The nanobody covered a surface where a β-sheet lies beside a helix on the putative acyl-CoA thioester hydrolase YkhA from Bacillales. The strands offered a mix of hydrophobic and charged side chains, while the helix was largely polar.

Target sequence: MLAYIDEIAAITAMKHAKGLVVTASIDSVDFLSAAHVGDILEIESIVSSTGRSSMEVYVRVVSRNIETGEEKLTTESFVTMVAVNEEGKPVPVPAIYPETDEEKRLFETGPARREHRKQKRALPH

Starting nanobody: QVQLVESGGGLVQSGDSLRLSCTASGRSISTLSMGWYRQAPGKRRELVADIMALGMANYADSVKGRFTISRDNTKDTVYLQMNSLKPEDTAVYYCNALSWREDTSYWGKGTQVTVSS

Modelled complex:
């Protein structure tokens, strides 16, 4: 699951940056009892906030029962991607323009999540 | 479709604590992102804290370490524990619910919190 989340976030980030990206961090929460054999897993992603060269990608995994159409949210994740040039150096990314209520909430809360991630990296485990 | 009712506001002194509650009716909050906003007179409404459906919480810098958001899906209730209150926390506090599936927000009518020095 985590490898799929990283892969989808990378594709989404590459489309936004129109270039190479690297994964800086993954923060996720799973709801372990949601998926059964025969369910369809749908992975949805959007760029939720940006820094200068960084992109935060919100990824959610939804299970859907084919027969009933019932959907359950199984995973929410934030993946931090950094746009880089061919030498691996950070490059700027385009701004985002949130339109839906969800996009606006994700954008509004992005700075707090980014600052929290910086504090976690500064502290030893 | 979702009705949100806030409670727990009031007048307190600097350094005191309050716990706000927001109870939803009309549907379960288990798939909703929940949040608390506040608006002081003459200021823009601002996000105080939110908690996503699966439990990720975020806080405004001005309240980190003092406020805690939590949810109890069995009671369809979200809480805001507000500790070490300051006069600048004085505002009407609004509960918000966001449905990503319907791309719709729901708002409560608000509860007043007043912190005197």

All structures and outcomes here were computed, not measured. Residues are numbered sequentially along each chain, not by an antibody scheme. At the start, the binder's CDR2 lay mainly against the target's strands, around Val29, Glu76 and Phe78, and its CDR3 reached the beginning of the target's helix at Asp101 and Glu102. At each step, a script made substitutions in the best design so far, called the template.

## Step 1: Tyr59Val

Binder Tyr59, in CDR2, only grazed target Ala112. Replacing it with valine left predicted affinity about the same, and the template was kept. Val59 made no lasting contact with the target, and binder Tyr37 stopped resting against target Arg105. The ring at this peripheral position apparently contributed little.

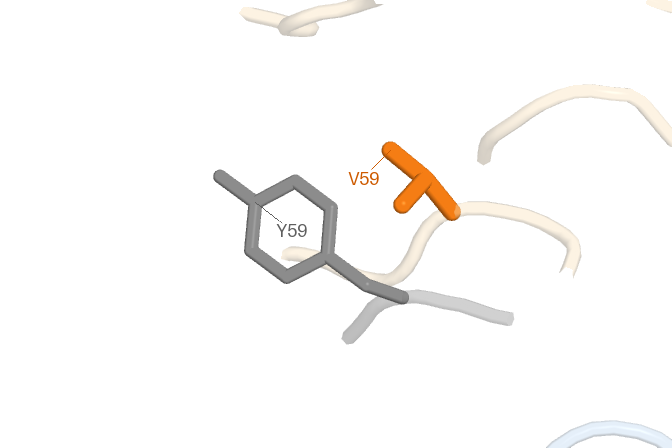
Tyr59Val, with the old side chain in gray and the new one in orange; target residues, blue in close-ups, are too distant to appear here. These views use one predicted model apiece and draw its polar contacts as dashes; a bond that most other predictions lack is treated as absent in the text.

## Step 2: Leu98Asn

Leu98, in the binder's CDR3, lay against target Asp101, Glu102 and Arg105. With asparagine there, predicted affinity decreased sharply, and the substitution was dropped. The complex could not be modelled reliably, so no new contacts could be read. Charged side chains have nonpolar stems, and leucine may have covered these in a way that a polar amide could not.

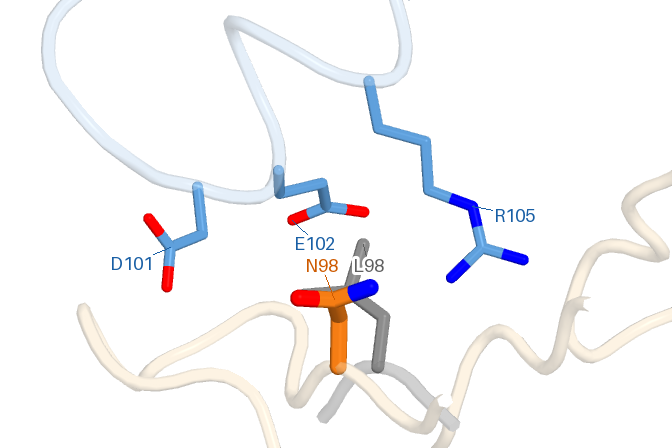
Leu98Asn beside target Asp101, Glu102 and Arg105.

## Step 3: Leu54His

Histidine replaced CDR2 Leu54, which nestled among target Val29, Phe31, Leu73, Thr75 and Glu76 and made a backbone hydrogen bond to Glu76. The result was a large decrease in predicted affinity, so the template stood. No dependable binding position emerged. A flat, polar imidazole probably suited this mostly hydrophobic patch less well than leucine did.

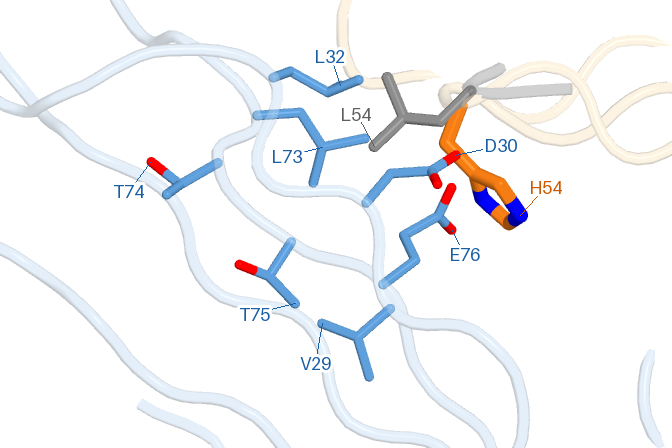
Leu54His among target Val29, Asp30, Leu32 and Leu73 through Glu76.

## Step 4: Asp50Phe

Binder Asp50, in CDR2, formed a salt bridge with target Arg105. Predicted affinity decreased when it became phenylalanine, and the aspartate was retained. The ring lay against target Arg105 and Thr109. Binder Ser33 and Asn58 gained hydrogen bonds to target Arg105 and Arg113, respectively, while binder Tyr37 lost its packing against Arg105. The added contacts seemingly did not repay the loss of the charge pair.

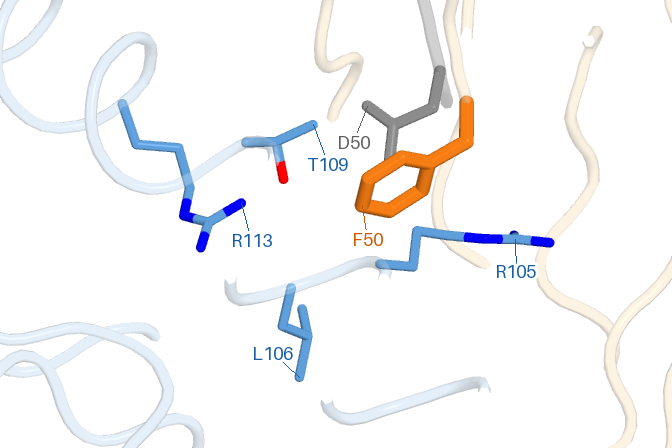
Asp50Phe with target Arg105, Leu106, Thr109 and Arg113.

## Step 5: Ser105Asn

CDR3 Ser105 was hydrogen-bonded to target Asp101 through both backbone and side chain. Asparagine increased predicted affinity, and this design became the template. Binder Asn105 made hydrogen bonds to target Asp101 and Arg105, and binder Trp100 gained contact with target Glu102. An amide can both donate and accept hydrogen bonds, which may have let it link acidic and basic residues a helical turn apart.

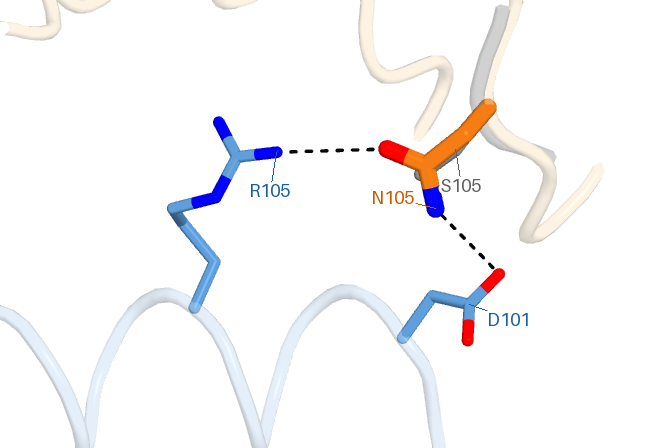
Ser105Asn beside target Asp101 and Arg105.

## Step 6: Trp100Asp

Aspartate replaced CDR3 Trp100, whose indole rested on target Arg60, Val62 and Glu102. Predicted affinity decreased steeply, and the template was unchanged. The model gave no trustworthy arrangement of the two proteins. Losing a broad nonpolar surface was a likely cause, perhaps compounded by placing a negative charge near target Glu102.

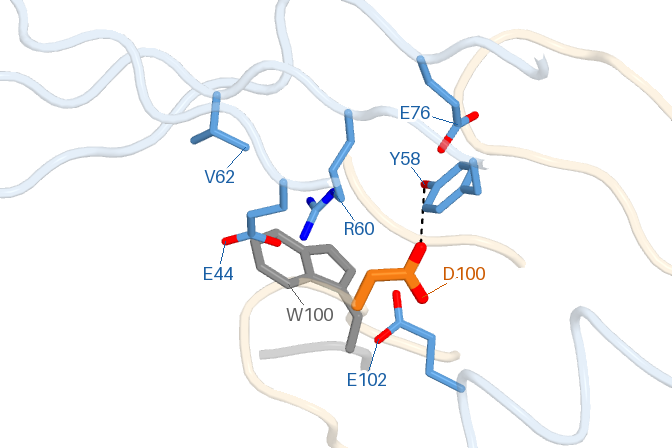
Trp100Asp with target Glu44, Tyr58, Arg60, Val62, Glu76 and Glu102.

## Step 7: Leu98Phe

In the current template, binder Leu98 touched target Asp101 and Arg105. Phenylalanine brought a large decrease in predicted affinity and was not carried forward. As with asparagine, the binder could not be placed with confidence. Hydrophobicity alone thus seemed insufficient, and the site probably also depended on leucine's size and branched shape.

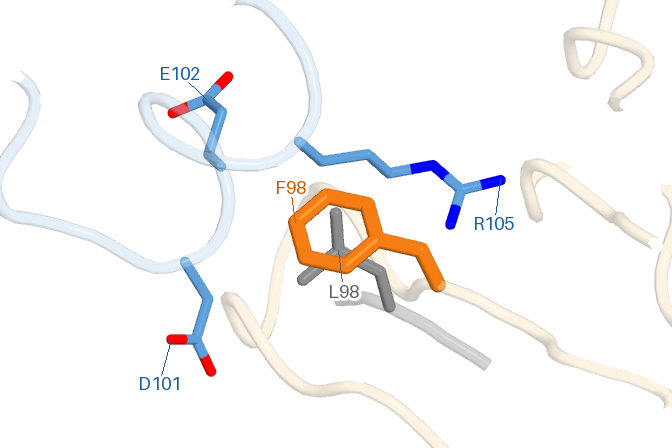
Leu98Phe beside target Asp101, Glu102 and Arg105.

## Step 8: Leu98Asn/Arg101Asn

Two CDR3 residues became asparagine. Leu98 lay against target Asp101 and Arg105, while binder Arg101 formed salt bridges with target Glu42 and Glu71 and sat near the like-charged Arg64. Predicted affinity decreased greatly, and both substitutions were discarded. There was no reliable complex to inspect. Leu98Asn had been enough for such a loss in step 2, so the effect of Arg101Asn remained unknown.

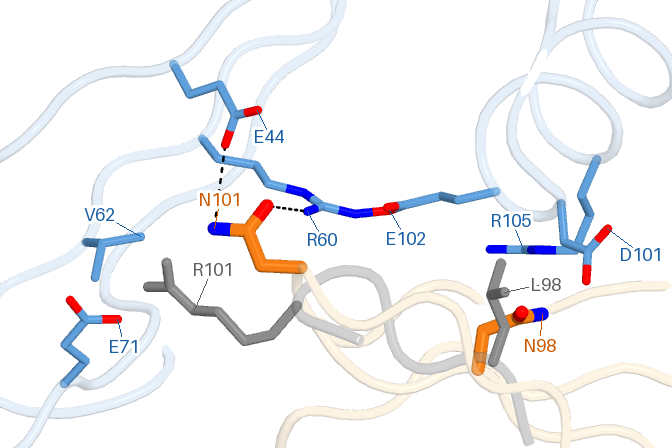
Leu98Asn/Arg101Asn with target residues including Arg60, Glu71, Asp101, Glu102 and Arg105.

## Step 9: Tyr59Thr/Asn96Asp

Binder Tyr59 made marginal contact with target Ala112, and CDR3 Asn96 was hydrogen-bonded to target Arg105. Changing them to threonine and aspartate had no clear effect on predicted affinity, so the template stayed.

Thr59 remained marginal, and Asp96 formed a salt bridge with Arg105. Binder Met34 gained a backbone hydrogen bond to that arginine, and binder Tyr37 and Leu47 settled against target Glu108 and Thr109. However, Tyr37 lost its contacts with Arg105, and binder Asn105 lost its hydrogen bond to target Asp101. The gains and losses may have cancelled.

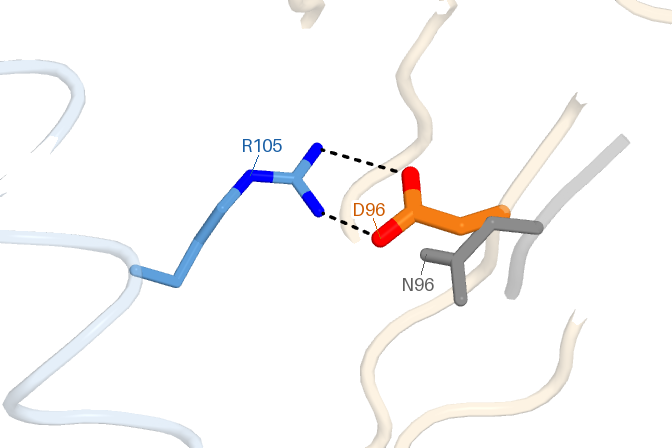
Asn96Asp beside target Arg105.

## Step 10: Ala53Val/Leu54Met

Valine replaced CDR2 Ala53, which brushed target Leu73 and Glu76, and methionine replaced its neighbour Leu54, in the patch around target Val29 and Phe31. A large decrease in predicted affinity followed, and neither was kept. Val53 leaned on Leu73, while Met54 preserved the leucine's contacts and added target Thr74. These contacts did not explain the loss, and neither substitution was tested alone.

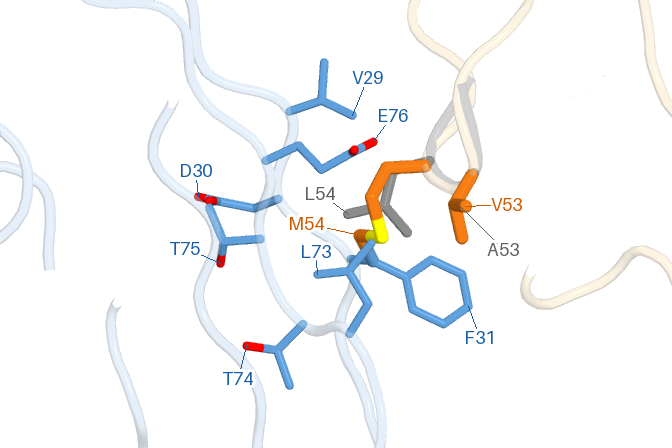
Ala53Val/Leu54Met with target Val29 through Phe31 and Leu73 through Glu76.

## Step 11: Asn58Tyr

Binder Asn58, in CDR2, touched target Thr109. With tyrosine in its place, predicted affinity increased, and the substitution joined Ser105Asn in the template. The new ring reached target Phe78 on the sheet and Ala112, Arg113 and His116 on the helix, and probably helped by filling the space between the two.

Elsewhere, binder Met34, Tyr37 and Leu47 gained contacts with the helix. Tyr37 no longer packed against target Arg105, binder Arg101 lost its salt bridge to target Glu42, and binder Asn105 lost its hydrogen bond to target Asp101.

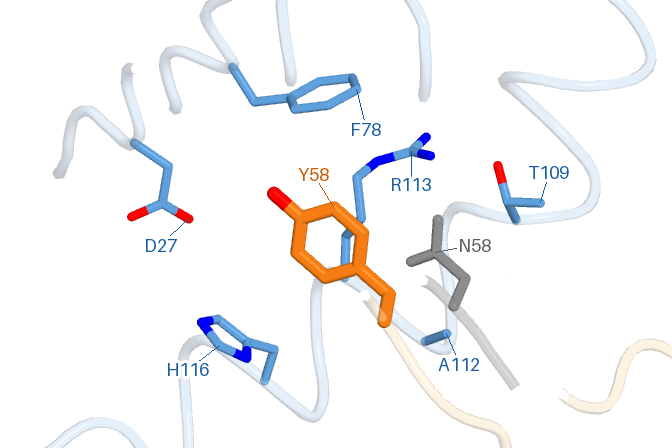
Asn58Tyr with target Asp27, Phe78, Thr109, Ala112, Arg113 and His116.

## Step 12: Tyr58Glu/Asn96Thr

Glutamate replaced binder Tyr58, which spanned target Phe78 and the helix, and threonine replaced binder Asn96, a hydrogen-bond partner of target Arg105. The pair decreased predicted affinity and was set aside. Glu58 kept the helix contacts and hydrogen-bonded to target His116, but did not reach Phe78. Thr96 still bonded to Arg105. Among other shifts, binder Met56 and Lys64 lost contact with target Ser28 and Gln119. Loss of aromatic packing was a plausible cause, although the two substitutions were not separated.

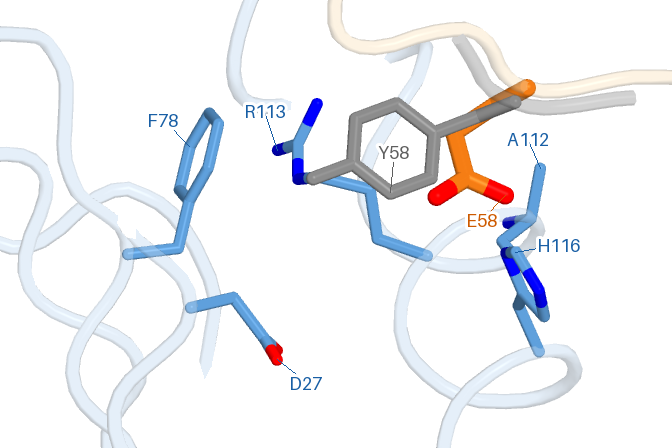
Tyr58Glu with target Asp27, Phe78, Ala112, Arg113 and His116.

## Step 13: Leu32Tyr/Thr104Lys

The binder's Leu32, in CDR1, had no persistent target contact, and its Thr104, in CDR3, only skimmed target Asp101. Predicted affinity held about level with tyrosine and lysine at these positions, and the template was retained. Tyr32 found no stable partner, and Lys104 stayed at the fringe of Asp101. The opposite charges formed no salt bridge, which may explain the lack of effect.

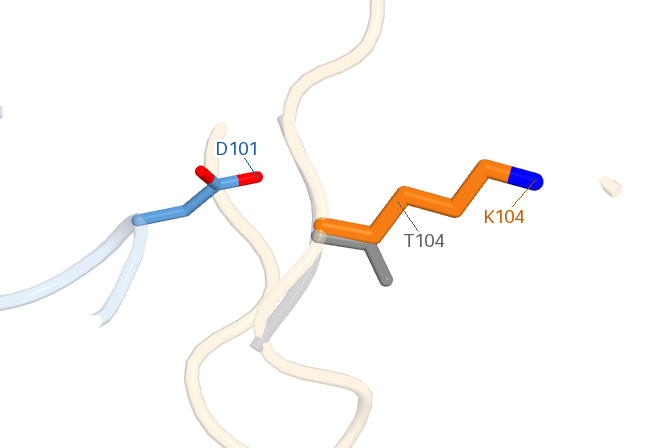
Thr104Lys near target Asp101.

## Step 14: Leu32Tyr/Ser33Gln

Both substitutions fell in CDR1, where Leu32 had no regular target partner and Ser33 lightly touched target Arg105. Together they increased predicted affinity, and both entered the template. Tyr32 again made no steady contact, but Gln33 lay along Arg105 and hydrogen-bonded to target Thr109. Binder Tyr37 regained packing against Arg105 and added a hydrogen bond to target Glu108. Glutamine's longer reach was the likelier cause, given the neutral result of step 13, though Ser33Gln was never tried alone.

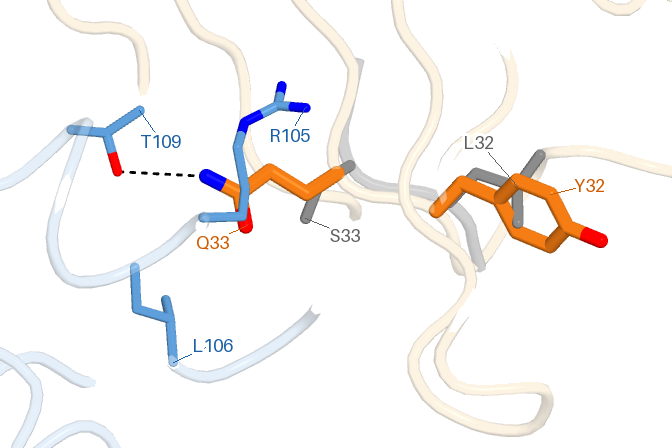
Leu32Tyr/Ser33Gln with target Arg105, Leu106 and Thr109.

## Step 15: Leu54Ser/Leu98Tyr

Serine replaced binder Leu54 in the sheet's hydrophobic patch, and tyrosine replaced binder Leu98 against target Asp101, Glu102 and Arg105. Predicted affinity decreased sharply, leaving the template as it was.

Ser54 touched target Leu32 and hydrogen-bonded to Glu76, but gave up Val29, Phe31, Leu73 and Thr75. Tyr98 kept the leucine's partners, yet binder Gln33 lost its bond to target Thr109 and binder Tyr37 lost its hold on Arg105. An uncovered hydrophobic patch and crowding by the larger ring could each have contributed.

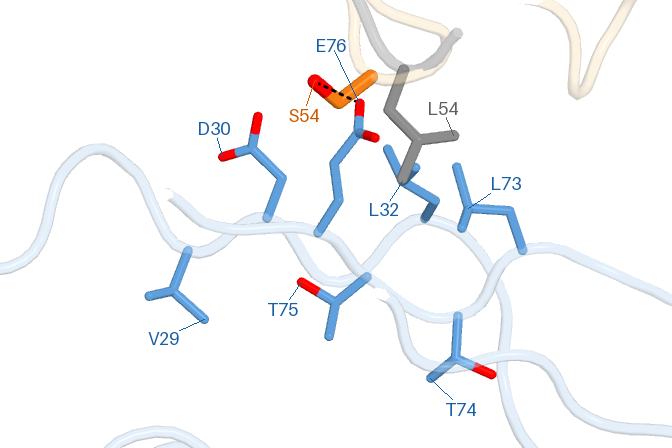
Leu54Ser among target Val29, Asp30, Leu32 and Leu73 through Glu76.

## Step 16: Thr104Glu

Binder Thr104, in glancing contact with target Asp101, became glutamate. Predicted affinity was essentially unchanged, and the substitution was not adopted. Glu104 remained at the edge of the interface. Binder Lys64 gained a hydrogen bond to target Gln119, and binder Met34 lost its backbone bond to target Arg105. Since lysine had also been tolerated, position 104 probably faced mostly solvent.

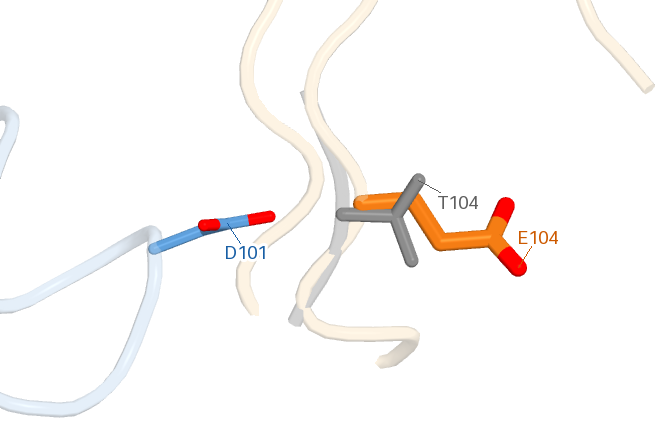
Thr104Glu near target Asp101.

## The resulting design

The best design was the template from step 14, carrying Leu32Tyr/Ser33Gln/Asn58Tyr/Ser105Asn. Its predicted affinity showed a large increase over the start, and its interface was modelled with confidence.

Final sequence: QVQLVESGGGLVQSGDSLRLSCTASGRSISTYQMGWYRQAPGKRRELVADIMALGMAYYADSVKGRFTISRDNTKDTVYLQMNSLKPEDTAVYYCNALSWREDTNYWGKGTQVTVSS

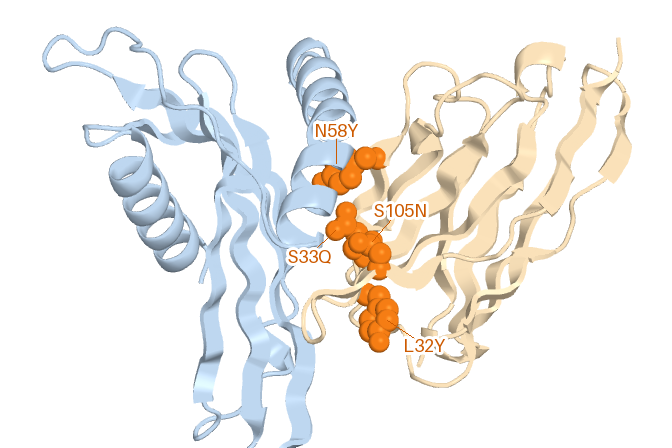
The whole final complex, with the target in pale blue, the binder in pale orange and the side chains that differ from the start as orange spheres.

## What the target wants from a binder

On the target's sheet, the predictions favored well-fitted nonpolar side chains: binder Leu54 against target Val29, Phe31 and Leu73, and binder Trp100 over target Arg60 and Val62. Tyrosine was preferred at binder position 58, where it linked target Phe78 to the helix and, in the final model, hydrogen-bonded to target Asp27. Binder Met52 and Met56 also covered the sheet but were never varied.

On the helix, the predictions favored leucine at binder position 98 and polar partners around target Arg105. These included a salt bridge from binder Asp50, hydrogen bonds from binder Tyr37 and Asn96, and probably the reach of binder Gln33 to target Thr109. Asparagine was preferred to serine at binder position 105, although its hydrogen bonds did not persist in the final model.

The predictions argued against asparagine or phenylalanine at binder position 98, aspartate at 100, and trading the salt bridge at 50 for a ring. Every design that replaced Leu54 also fared much worse, even one that preserved its contacts. Substitutions at the binder's peripheral positions 59 and 104 were tolerated but brought no predicted gain.